Target, nicotinamidase from Thermodesulfobacteriota: MKALLIIDMLNDFVKPDGALYCGKRAEEIIPEIVKLKKEFKEKGYPVIYLCDAHEPGDEEFSAFAPHCIRGSKGAQVVEELSPDSTDLVIYKTRFSGFYRTNLEAILRSLGIKELYLTGVCTSICVMDTAADAFYRGFKIKVPVKAVADFDEEFHNFALKRLEKIYKAELI

Starting minibinder: NRFMERYKNDPEYRKFIQKGLREFFKERGVTFSFEDDSTARNRKAARYSFVVLIKLESGDLKKAREVIEKVKELR

Predicted structure:
């Protein structure tokens, strides 16, 4: 059993007027994620959104500009990928989708063994989620056309680390 | 989310809840398994039934009903 994870495809990261815009590549991956979502849903595989959602004054804001404030437009999934009522949405307050969330419990309840990681940023939330997935024994696939970073060098390093260290299959 | 914590940590509670979901939908003409990966129909039924549970626990009755109707379409 496999699941599609859509990581932080939120207005603040993906749209040019977003508080922590990840650059043009973040928008360019949307069509591939739309395609993957359609394929997974047609085959009955789970689609799970991992979404940054901070309270005002979150301690993370000592290191990063305020972004993805709970309830704001910036914290919403980009319109092109809007979740429907049958999708799962998990809110997170840090980089990894596993950190202090119910992600592992949900994945185990659905018998998921393999994760397709998509979204932003390759070297940050995608990487940290992959690390936590690896520690928990999940198999990882990364569609290269469905991940993006604000920095090409960080992106390329992250792909190497995903493959070499976390044994992800780059597809 | 106190429900998800107990669900995560208590295997007997998980079995009880999963049985209840299977029985609820069986009475409505839909039989499925939570671990059967052989068909898209079974995967959808299991996933949607679990989504119903999450929506009910969060108090979102309108969305829970929407998903129940989607499970019934798998009859």
């Amino acid at each position: 059993m496999k699941a599609l994870l859509i990581i932080d495809m939120l207005n603040d990261f993906v749209k040019p007027d977003g508080a922590l815009y990840c650059g043009k590549r973040a928008e360019e991956i949307i069509p591939e994620i739309v395609k993957l979502k359609k394929e997974f849903k047609e085959k009955g595989y789970p689609v799970i959104y991992l979404c940054d959602a901070h309270e005002p004054g979150d301690e993370e804001f000592s290191a990063f500009a305020p972004h993805c404030i709970r309830g704001s437009k910036g914290a919403q999934v980009v319109e092109e990928l809007s979740p429907d009522s049958t999708d799962l949405v998990i809110y997170k307050t840090r980089f990894s989708g596993f950190y202090r969330t119910n992600l592992e419990a949900i994945l185990r309840s659905l018998g998921i063994k393999e994760l397709y990681l998509t979204g932003v940023c390759t070297s940050i939330c995608v990487m940290d989620t992959a690390a936590d997935a690896f520690y928990r024994g999940f198999k990882i696939k990364v569609p290269v056309k469905a991940v993006a970073d604000f920095d090409e060098e960080f992106h390329n390093f992250a792909l190497k680390r995903l493959e070499k260290i976390y044994k992800a299959e780059l597809i | 989310n106190r429900f998800m914590e107990r669900y995560k940590n208590d295997p007997e509670y998980r079995k009880f809840i999963q049985k209840g979901l299977r029985e609820f939908f069986k009475e409505r003409g839909v039989t499925f398994s939570f671990e059967d990966d052989s068909t898209a129909r079974n995967r959808k039924a299991a996933r949607y039934s679990f989504v119903v549970l999450i929506k009910l626990e969060s108090g979102d009755l309108k969305k829970a009903r929407e998903v129940i109707e989607k499970v019934k379409e798998l009859r």

All structures and binding effects here are computed predictions that only experiments could confirm.

Let's talk about p.Arg43Val, in helix 3 of the binder. It is predicted to hurt binding badly relative to the parent, here the starting design. Arg43 lies against target Met1, Gly44 and Tyr45 and hydrogen-bonds to the backbone of target Lys43. Valine is much shorter and has no side-chain donor, which may be why the mutant cannot be placed reliably on the target. The parent stays.

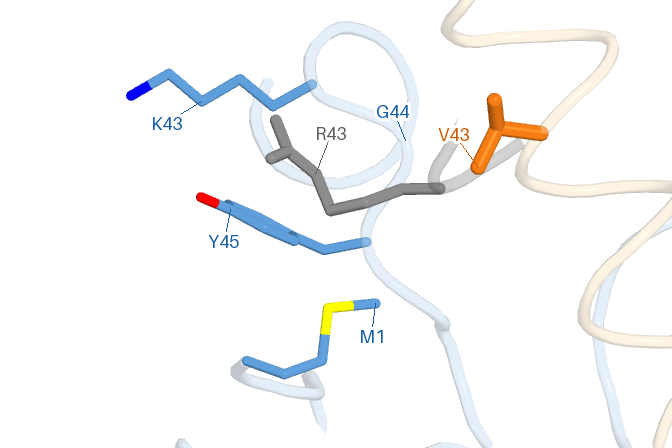
Binder p.Arg43Val beside target Met1, Lys43, Gly44 and Tyr45, with the old side chain in gray, the new one in orange and target residues in blue. These views use one predicted model apiece and draw its polar contacts as dashes; the description keeps to bonds found in a majority of the models.

The predicted affinity conferred by p.Asp37Lys with p.Tyr48Gly trails the parent's by a wide margin. Binder Asp37, in a loop, touches target Met1 and hydrogen-bonds to its backbone, while binder Tyr48, in helix 3, rests on target Thr86. The mutant has no dependable binding pose. Either the charge reversal or the missing ring could be responsible, and both mutations are dropped.

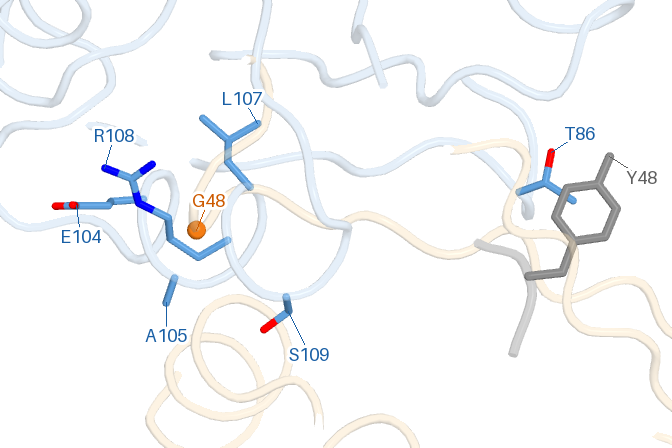
Binder p.Tyr48Gly laid onto the parent's pose, with target Thr86, Ala105, Arg108 and Ser109 among the residues drawn.

Paired mutations p.Lys8Val and p.Lys55Ser in the binder strengthen predicted binding. In helix 1, Val8 keeps the lysine's contact with target Ala105 and adds Ser109. In helix 3, Lys55 only grazes target Ser85, and Ser55 makes no lasting contact. Binder Lys63 also gains a contact with target Ser85 and a hydrogen bond to the Asp87 backbone. A compact nonpolar residue at position 8 may suit the target helix, but neither mutation can be credited alone. Both are carried forward.

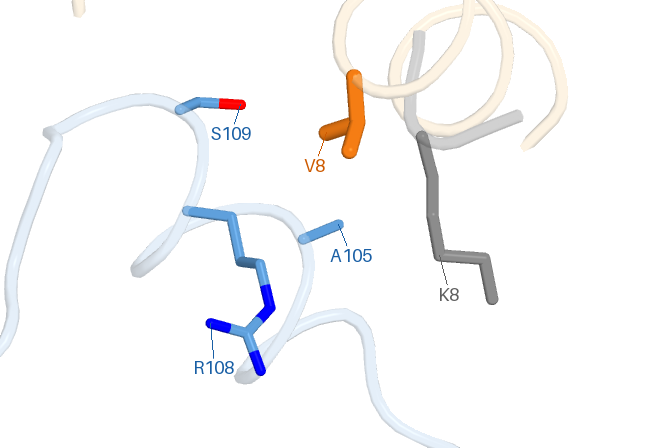
Binder p.Lys8Val with target Ala105, Arg108 and Ser109.

Let's talk about p.Val51Ile, in binder helix 3. It is predicted to help binding. In the parent, Val51 touches Leu88 on a target strand. Ile51 reaches target Thr86 as well, and binder Phe50 picks up target Ile106. The extra carbon probably fills space beside the leucine while keeping the contact hydrophobic. This mutant becomes the parent.

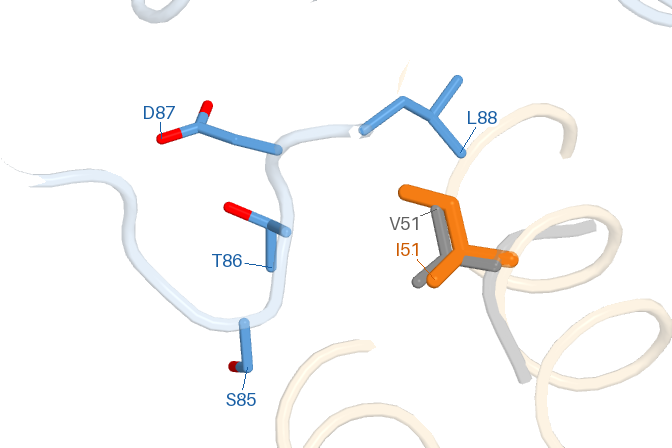
Binder p.Val51Ile with target Ser85, Thr86, Asp87 and Leu88.

The computed affinity conferred by p.Asp37Glu roughly equals the parent's. From the binder loop, both acids touch target Met1. The longer glutamate adds a hydrogen bond to that residue's backbone, while binder Ile54 loses contact with target Leu88. The gain and loss may cancel, or both may matter little. Asp37 is retained.

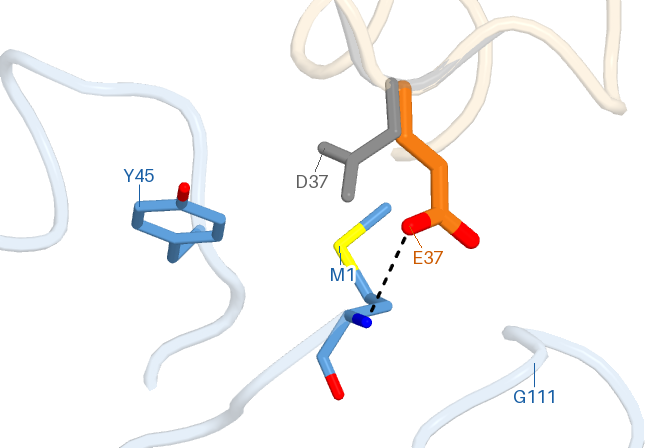
Binder p.Asp37Glu with target Met1, Tyr45 and Gly111.

Helix 3 mutation p.Ile51Arg in the binder greatly weakens predicted binding. Ile51 sits against target Thr86 and Leu88. Arginine keeps Leu88 and hydrogen-bonds to the target's Asp87 backbone, but it gives up Thr86, and binder Lys63 loses its own bond to Asp87. A long, charged side chain seems a poor substitute for compact hydrophobic packing here, even with a new hydrogen bond. Ile51 stays.

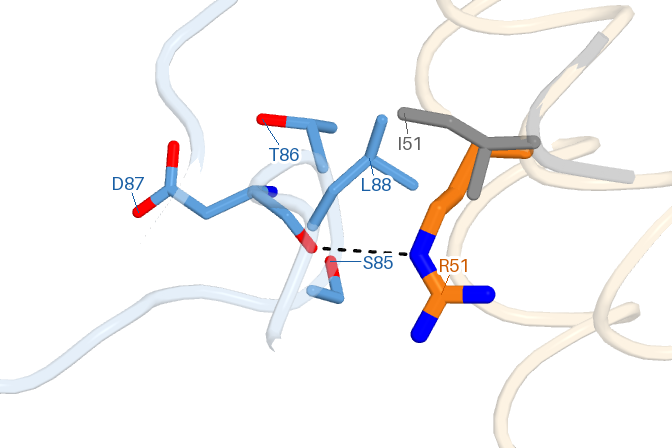
Binder p.Ile51Arg with target Ser85, Thr86, Asp87 and Leu88.

Let's talk about p.Met4Leu, in binder helix 1. It is expected to help binding. Met4 contacts target Ala105 and Ile106, whereas Leu4 contacts Asn102 and Ala105. Binder Val8 gains target Arg108 and Ser109, and binder Arg47 gains a hydrogen bond to the target's Thr86 backbone. Meanwhile, binder Asp37, Phe50 and Ile54 lose target Met1, Ile106 and Leu88, respectively. The less flexible leucine may seat helix 1 better, though such mixed changes offer no clear explanation. Leu4 joins the parent.

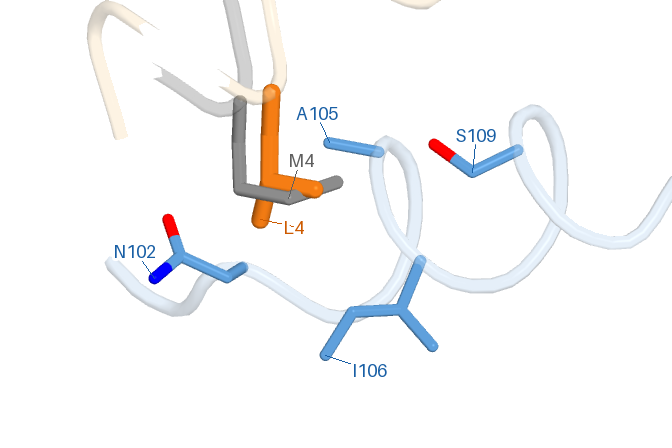
Binder p.Met4Leu with target Asn102, Ala105, Ile106 and Ser109.

The modelled affinity conferred by p.Lys63Leu, in binder helix 4, about matches the parent's. Leucine preserves the contact with target Ser85 but cannot make the lysine's hydrogen bond to the Asp87 backbone. That bond apparently contributes little, so its loss alone is unlikely to explain the p.Ile51Arg result. The parent keeps Lys63.

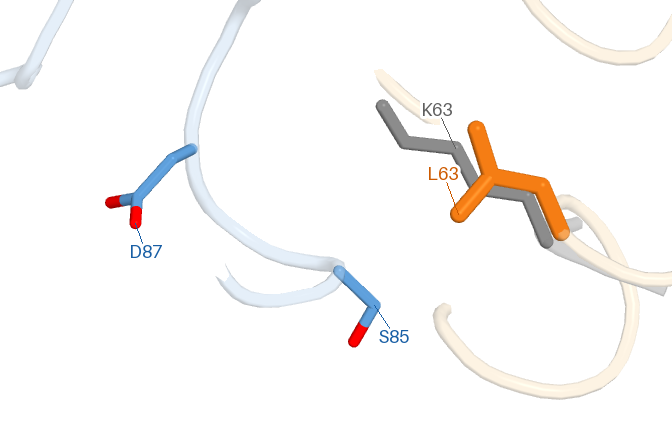
Binder p.Lys63Leu with target Ser85 and Asp87.

Helix 1 mutation p.Tyr7Ser in the binder sharply weakens predicted binding. Tyr7 leans on target Ser109, and serine replaces that packing with a hydrogen bond. Binder Val8 loses target Arg108 and Ser109, and binder Arg47 loses a hydrogen bond to the target's Gly44 backbone. New contacts from binder Leu4, Arg14 and Asp37 to target Ile106, Ser109 and Met1, respectively, do not compensate. The ring's bulk probably helps position helix 1 against the target. Tyr7 stays.

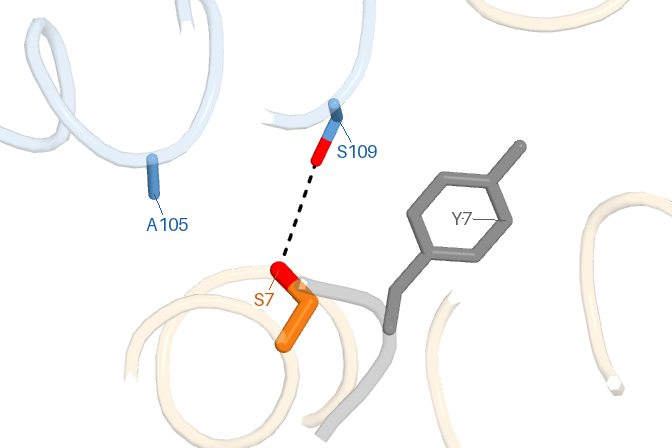
Binder p.Tyr7Ser with target Ala105 and Ser109.

Let's talk about p.Arg43Val again, now in the current parent. It is predicted to hurt binding severely. The parent's Arg43 still spans target Met1, Gly44 and Tyr45 and bonds to the Lys43 backbone, and no trustworthy pose emerges for the mutant. The same result in two backgrounds suggests that the gains elsewhere cannot replace arginine's reach and hydrogen bonding. Arg43 is kept.

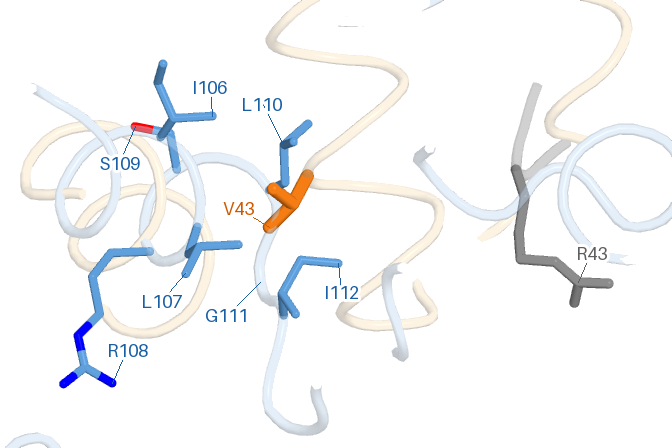
Binder p.Arg43Val laid onto the parent's pose, with target residues Ile106 through Ile112.

The predicted affinity conferred by p.Tyr48Gln falls far below the parent's. Binder Tyr48 covers Thr86 in a target loop, and with glutamine the binder's placement becomes uncertain. Glutamine offers polar groups but no broad ring, which points to aromatic packing as the tyrosine's likely contribution. The mutation is dropped.

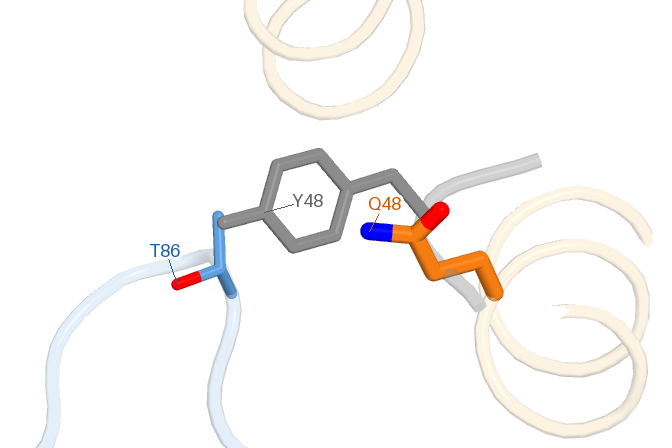
Binder p.Tyr48Gln laid onto the parent's pose, with target Thr86.

Helix 3 mutation p.Arg47Trp in the binder leaves predicted binding about as is. Arg47 touches target Tyr45 and Pro46 and hydrogen-bonds to the Gly44 and Thr86 backbones, but sits near the like charge of target Lys41. Tryptophan removes that charge pairing, keeps the Thr86 bond and contacts target Pro46, Ile48, Leu88 and Leu110. Other contacts shift in both directions: for example, binder Val8 trades target Arg108 for Ile106, while binder Leu4 and Tyr7 lose target Ala105 and Ser109. Added hydrophobic packing may be offset by these losses. The parent is unchanged.

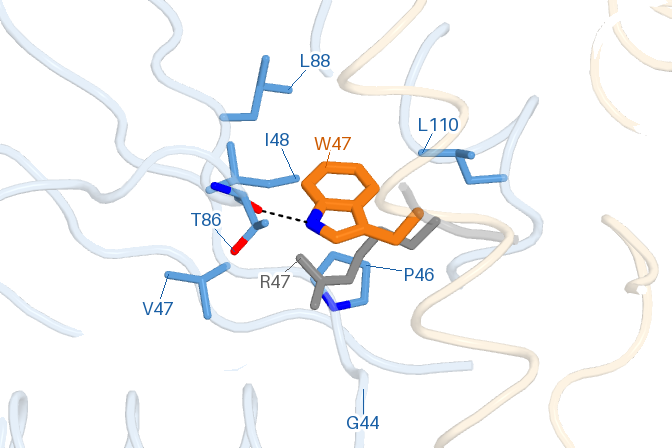
Binder p.Arg47Trp with target residues including Pro46, Ile48, Thr86, Leu88 and Leu110.

Let's talk about p.Lys63Gln, in binder helix 4. It makes little difference to computed binding. Lysine's contacts with target Ser85 and Asp87 give way to a hydrogen bond to the Ser85 backbone, and binder Arg47 loses its bond to target Thr86. Since lysine, leucine and glutamine perform alike, the position appears tolerant. Lys63 remains.

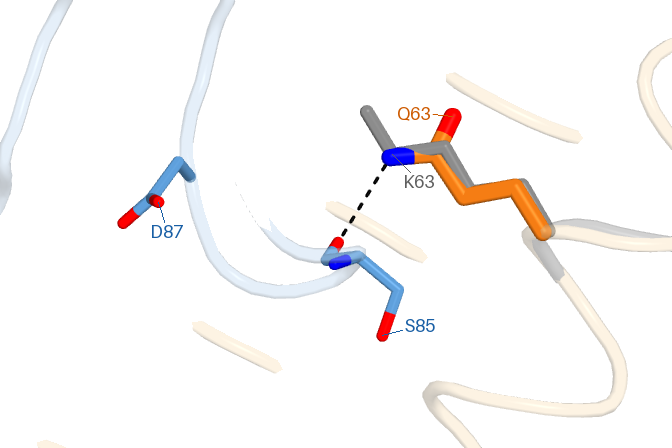
Binder p.Lys63Gln with target Ser85 and Asp87.

The expected affinity conferred by p.Tyr48Thr lags far behind the parent's. The mutation removes the binder ring that lies on target Thr86, and the mutant has no reliable docked structure. Threonine retains a hydroxyl, but it is short and its branching is unfavorable in helices, so it probably cannot supply the same surface. Tyr48 stays.

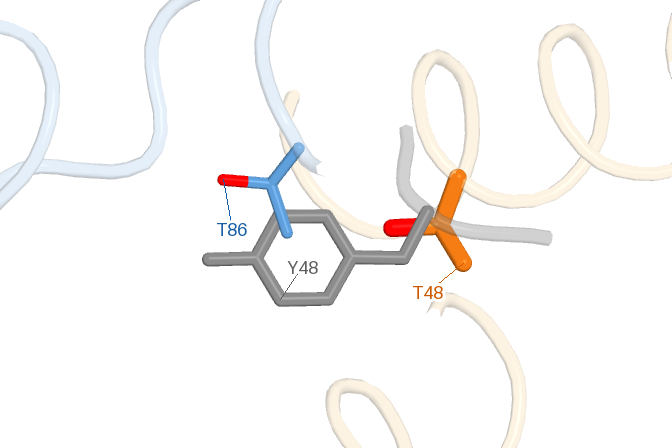
Binder p.Tyr48Thr laid onto the parent's pose, with target Thr86.

Helix 3 mutation p.Tyr48Trp in the binder strengthens predicted binding. Like tyrosine, tryptophan rests on target Thr86, but with a larger ring system. Neighboring binder Arg47 moves away from target Lys41, Gly44 and Tyr45 to touch Met1 and hydrogen-bond to the Leu110 backbone, and binder Leu4 gains target Ile106. Broader aromatic packing would fit the poor results with smaller residues here, and reduced charge repulsion may also contribute. Trp48 is carried forward.

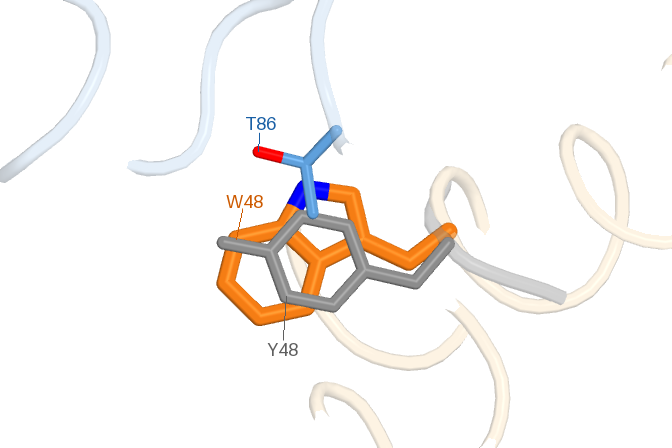
Binder p.Tyr48Trp with target Thr86.

The best design combines p.Met4Leu, p.Lys8Val, p.Tyr48Trp, p.Val51Ile and p.Lys55Ser. It is predicted to bind far better than the starting design, and its interface is modelled with confidence.

Final sequence: NRFLERYVNDPEYRKFIQKGLREFFKERGVTFSFEDDSTARNRKAARWSFIVLISLESGDLKKAREVIEKVKELR

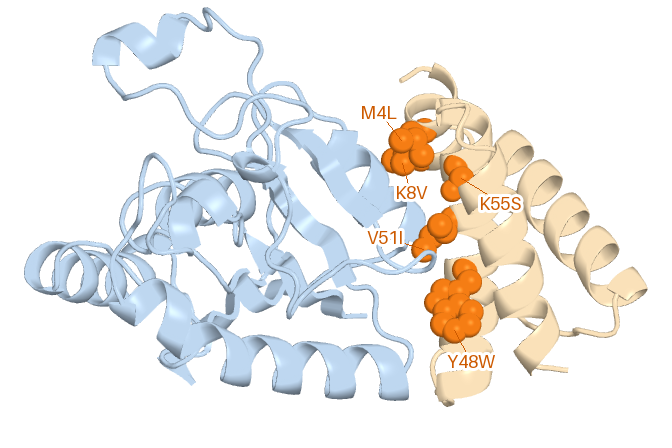
The final complex, with the target in pale blue, the binder in pale orange and side chains that differ from the start as orange spheres.

Against this target, the predictions favor an interface carried by binder helices 3 and 1. In helix 3, they favor arginine at position 43 to reach the target backbone at Lys43, a large aromatic at 48 over target Thr86, with tryptophan ahead of tyrosine, and isoleucine at 51 against target Leu88. In helix 1, they favor leucine at 4 and tyrosine at 7 along the target helix from Asn102 to Ser109. Valine at 8 is supported only in combination with serine at 55. Binder positions 37, 47 and 63 tolerate the single substitutions tried, without a clear predicted gain.

The choices to avoid in the binder are valine at 43, smaller nonaromatic residues at 48, arginine at 51 and serine at 7. At both 7 and 51, the predictions favor keeping the packing over trading it for a new hydrogen bond.